The starting design is a 63-residue minibinder that lays its first two helices, and the loop between them, against a phosphoglycerate/bisphosphoglycerate mutase from Flavobacteriia.

Target: MKRLIIIRHGKSSWDLQVRDHDRVLKQRGIDDAHLIGQALKDMDFNPDVIWTSTAARALQTATLVSEYINYDLSKLKLKRELYTFDSRDLSKIIKDCDNAIDTLVIFSHNHGITDLVNDLGTTRFDNVPTTGVVAIEFMEDSWRSINKGITKFNLFPKDIR

Starting design: NKRAERFIDVYMRAFPGFGSLDQLLHAAGLAIPPEESELYRIVRDRLKRLGEEYLAEQARKRQ

Binder helix 1 runs past target L59, T63, E67, D72 and L73, while helix 2 covers target V18, V24, I30 and Q60. All structures here, and all verdicts on whether binding rises, falls or holds, are computed rather than measured. Each mutant is built on and compared with the baseline, the best design so far, and mutations always name binder residues.

## Mutant 1

Q: V10 rests on target L76, Y11 contacts target L59 and T63, and A31 grazes target Q60, T63 and L64. What does V10L/Y11H/A31V do?

A: Predicted affinity decreases sharply, and the baseline stays. No reliable bound arrangement emerges, so contacts cannot tell us which mutation is responsible.

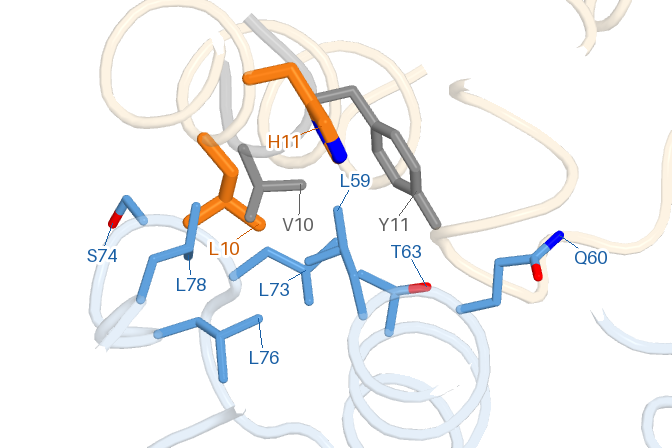
V10L/Y11H overlaid on the baseline near target L59, T63 and L76, with old side chains gray, new ones orange and target residues blue. Here and below, any dashes link polar atoms that lie close in one sampled model; some don't hold up in repeat predictions, and the text doesn't count them.

## Mutant 2

Q: R3 forms a salt bridge with target E67, D9 brushes target S74, and Y11 hydrogen-bonds to target T63. How does R3K/D9E/Y11I fare?

A: It comes out far behind in the prediction, with its placement uncertain. The charges are conserved, which casts suspicion on Y11I without isolating it.

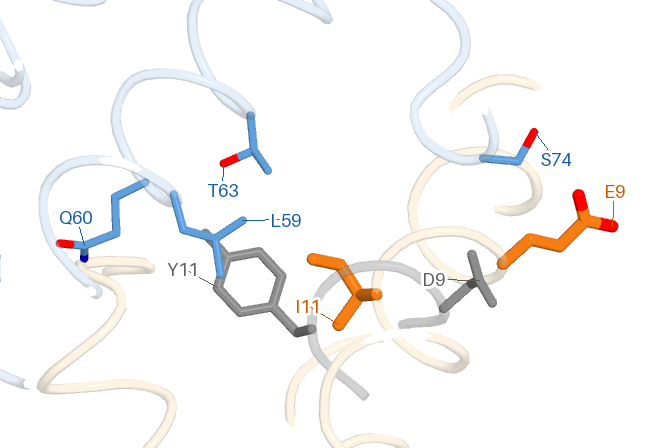
Y11I and D9E overlaid on the baseline near target L59, T63 and S74.

## Mutant 3

Q: Y11 lies against target L59 and T63, hydrogen-bonding to the latter. What about Y11H alone?

A: Predicted binding is much weaker, and the binder has no convincing position. Histidine is aromatic but shorter and more polar, so it probably cannot reproduce tyrosine's packing and reach.

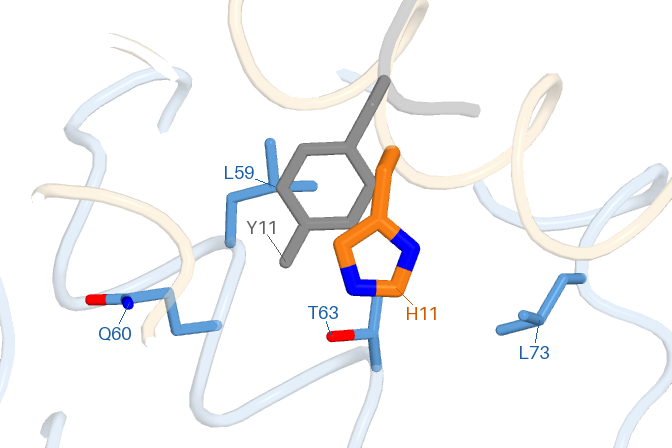
Y11H superimposed on the baseline beside target L59 and T63.

## Mutant 4

Q: R3 leans on target E67 and pairs with its charge. What follows from R3Q?

A: This is expected to be a much weaker binder. Its contacts are unresolved, but neutral glutamine cannot form a salt bridge, suggesting that the charge matters.

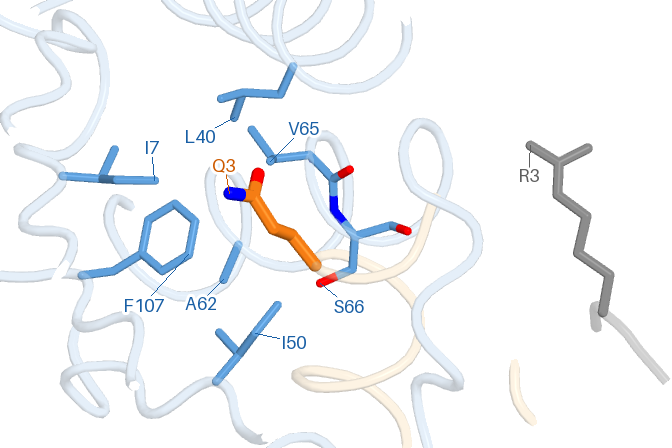
R3Q overlaid on the baseline, with target A62, V65 and S66 among the residues drawn.

## Mutant 5

Q: Loop residue F18 sits on target A56 and L59. In helix 2, Q23 touches target V18, and L30 touches target V24 and I30. How does F18W/Q23L/L30M compare?

A: Predicted affinity decreases greatly. W18 finds no lasting contact, L23 meets target D22, and M30 keeps only target I30. Elsewhere, R6 and V10 lose their packing against target D72 and L76, and G17 loses its backbone hydrogen bond to target H21. The new shapes may together shift the binder.

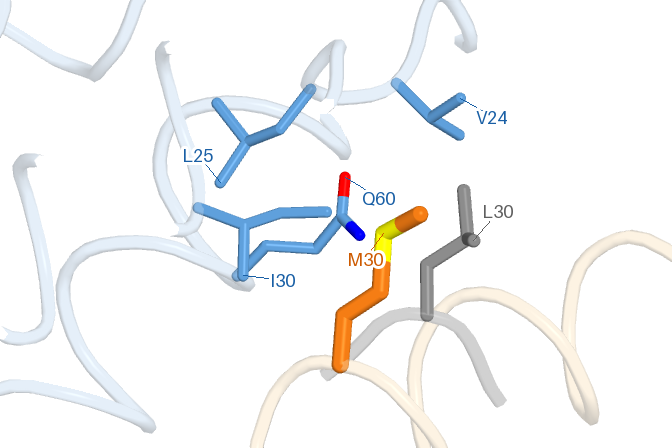
L30M with target V24, L25, I30 and Q60.

## Mutant 6

Q: Y11 offers its ring to target L59 and a hydrogen bond to target T63. What happens with Y11R?

A: The mutant falls far behind in the prediction, without a dependable pose. Arginine, like histidine, can hydrogen-bond, so that ability alone appears insufficient to replace tyrosine.

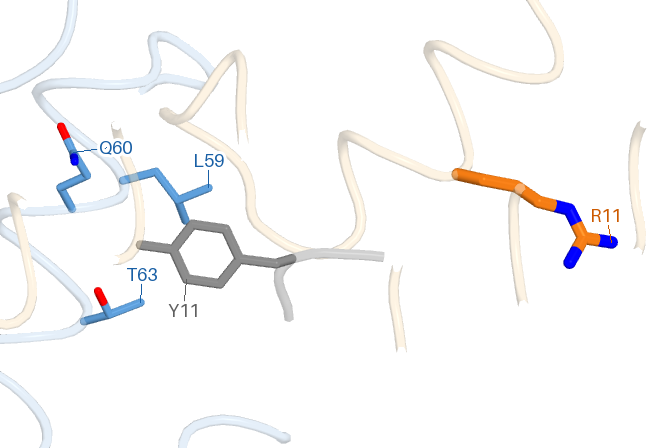
Y11R laid over the baseline near target L59, Q60 and T63.

## Mutant 7

Q: V10 touches target L76, R13 hydrogen-bonds to the backbone of target L73 and L76, and A27 meets target Q60 through packing and a backbone hydrogen bond. Where does V10W/R13S/A27Y land?

A: Predicted binding is far weaker, and no clear complex emerges. The large rings may crowd the interface, while serine is probably too short for arginine's hydrogen bonds.

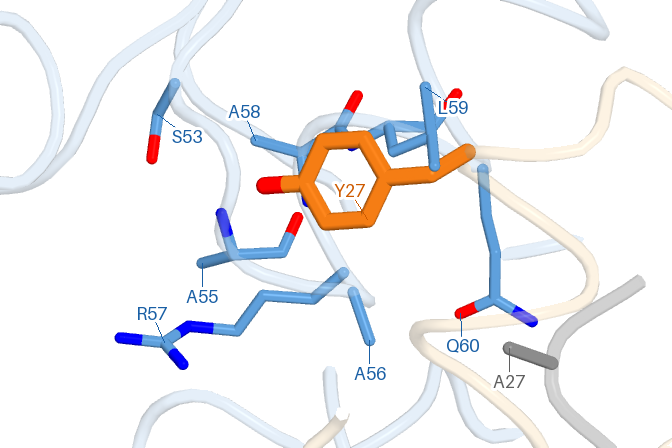
A27Y overlaid on the baseline near target A56, L59 and Q60.

## Mutant 8

Q: R6, in helix 1, makes a salt bridge with target D72. What is the effect of R6E?

A: Predicted affinity decreases steeply. The binder cannot be placed reliably, but repulsion between the new glutamate and the target's aspartate is a plausible cause.

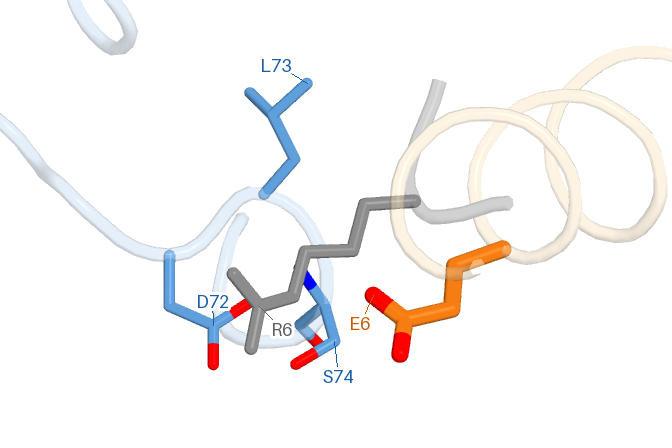
R6E superimposed on the baseline beside target D72, L73 and S74.

## Mutant 9

Q: Loop residue G19 hydrogen-bonds through its backbone to target D22. What does G19D bring?

A: A much weaker binder is expected, with no settled position. Aspartate may repel target D22, or restrict a loop that relies on glycine's flexibility.

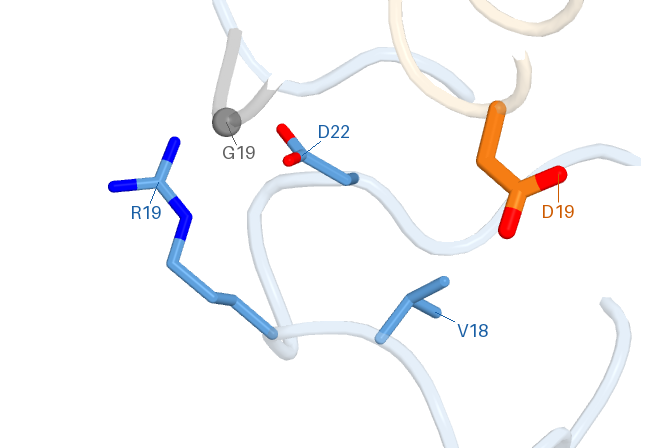
G19D overlaid on the baseline near target V18, R19 and D22.

## Mutant 10

Q: R6 pairs with target D72, Y11 contacts target L59 and T63, and L30 covers target V24 and I30. How does R6E/Y11A/L30T do?

A: It comes out far behind in the prediction and lacks a trustworthy pose. R6E was already damaging alone, and the smaller side chains at 11 and 30 may also sacrifice packing.

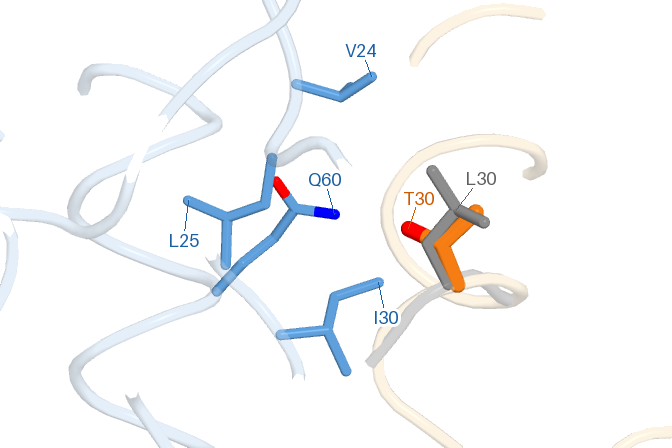
L30T laid over the baseline near target V24 and I30.

## Mutant 11

Q: V10 contacts target L76, G19 bonds to target D22, and V43 in helix 3 has no consistent target partner. What comes of V10A/G19E/V43I?

A: Predicted binding is much weaker, with the contacts left uncertain. An acid at 19 echoes G19D, although the other mutations could contribute.

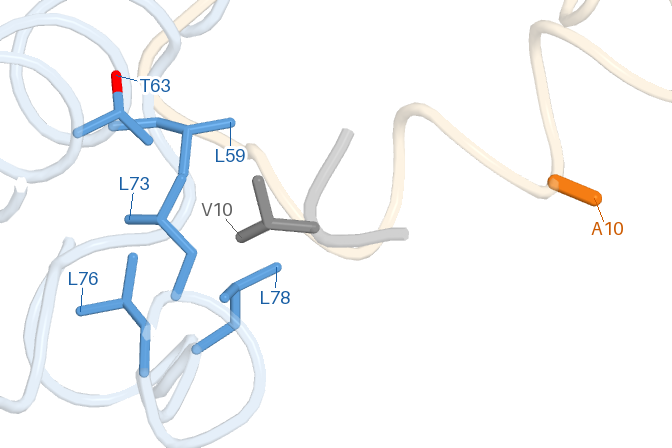
V10A overlaid on the baseline near target L59, L73 and L76.

## Mutant 12

Q: R6 both lies against target D72 and complements its charge. What about R6N?

A: Predicted affinity decreases markedly, and the placement is unreliable. Since neutral and negative replacements both fare badly, arginine's charge or reach probably matters beyond simply avoiding repulsion.

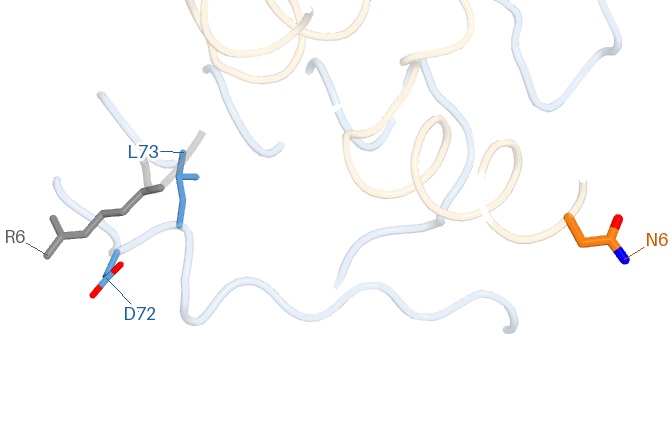
R6N superimposed on the baseline beside target D72 and L73.

## Mutant 13

Q: G17, at the end of helix 1, makes backbone hydrogen bonds to target R19 and H21. What does G17D do?

A: Predicted affinity increases, and G17D joins the baseline. D17 keeps those bonds, rests against target T54 and forms a salt bridge with target R80. The gain likely comes from adding a complementary charge while preserving the backbone contacts. The same substitution at 19 had an acidic neighbor on the target instead.

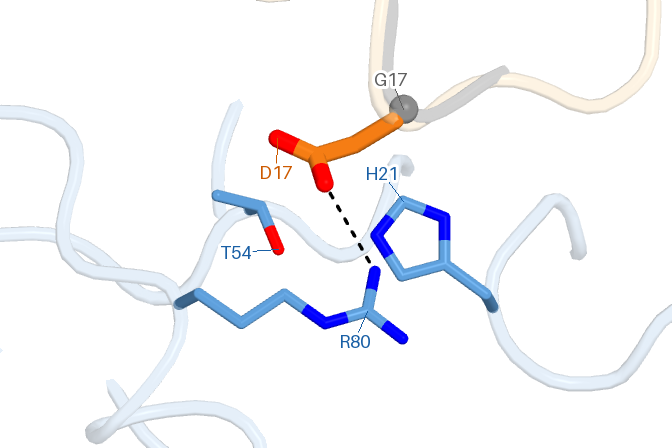
G17D with target H21, T54 and R80.

## Mutant 14

Q: In this baseline, Q23 touches target V18 and D22 and hydrogen-bonds to the latter's backbone. R13 still bonds to the backbone of target L73 and L76, and L30 covers target V24 and I30. How does R13Y/Q23Y/L30V fare?

A: It is expected to be a far weaker binder, and the baseline stands. Lost hydrogen bonds or reduced packing could be responsible, but there is no credible pose to check.

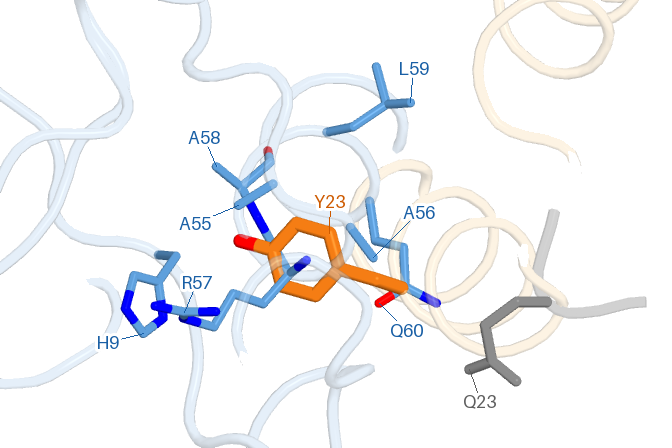
Q23Y overlaid on the baseline, with target A56, R57 and Q60 drawn.

## Mutant 15

Q: D17 engages target R19, H21, T54 and R80, F18 sits on target A56 and L59, and H26 touches target V24. What follows from D17L/F18R/H26M?

A: It lands far behind in the prediction, with no clear docking arrangement. Removing the salt bridge and putting charge on a nonpolar patch are both plausible costs.

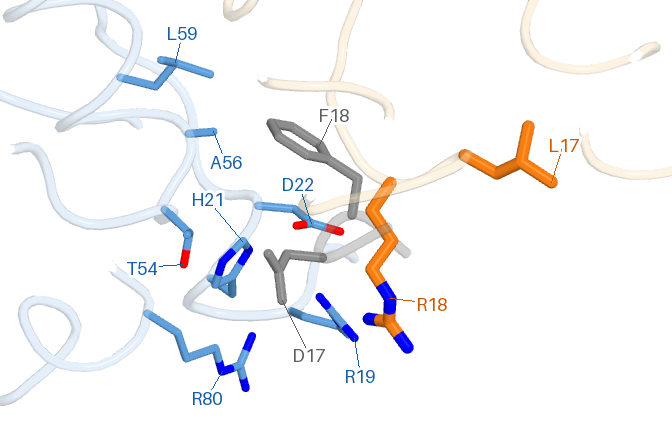
F18R and D17L laid over the baseline near target T54, A56, L59 and R80.

## Mutant 16

Q: In the current baseline, F7 rests on target T63 and V10 on target L73, while A31 only skims target Q60, T63 and L64. How does F7I/V10L/A31V compare?

A: Predicted binding is stronger, and all three mutations are kept. L10 reaches target L59, L73 and L76, V31 settles against target Q60, T63 and L64, and I7 merely brushes target E67 and L73. Fuller nonpolar packing is a likely reason, though no mutation is isolated. V10L and A31V also appeared in mutant 1, where Y11H may have masked any benefit.

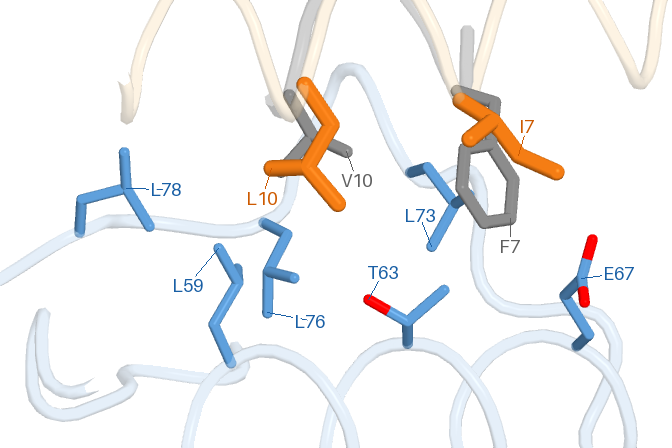
V10L and F7I with target L59, T63, E67, L73 and L76.

## What the target wants

The best design carries F7I/V10L/G17D/A31V and comes out far ahead of the start in the prediction, with a confidently modelled interface.

Final design: NKRAERIIDLYMRAFPDFGSLDQLLHAAGLVIPPEESELYRIVRDRLKRLGEEYLAEQARKRQ

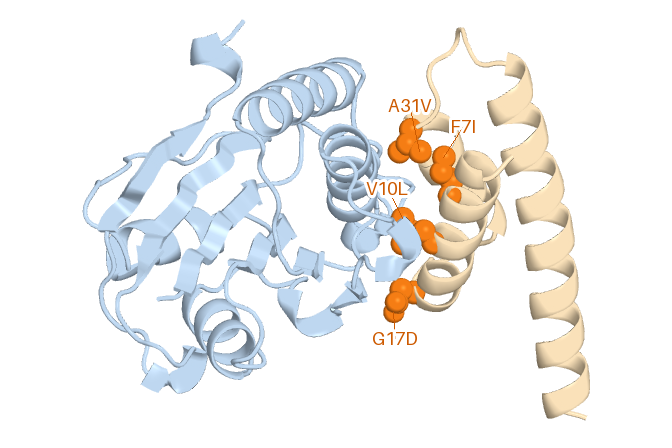
The final complex, with the target pale blue, the binder pale orange and the side chains of F7I/V10L/G17D/A31V as orange spheres.

The predictions favor matched charges: binder arginines at 3 and 6 facing target E67 and D72, and aspartate at 17 facing target R80. They also favor tyrosine at 11, against target L59 and T63, and glycine at 19, beside target D22.

Evidence elsewhere comes from combined mutations and is less specific. It supports moderately sized nonpolar side chains, with leucine at 10 among the target's leucines and valine at 31 by target L64. It also supports keeping binder R13 for its bonds to the target backbone, and binder F18, Q23, H26, A27 and L30 for packing.

The predictions argue against neutralizing binder R3 or R6, replacing Y11, or placing an acid at 19, and more tentatively against bulkier rings at 10, 18, 23 and 27.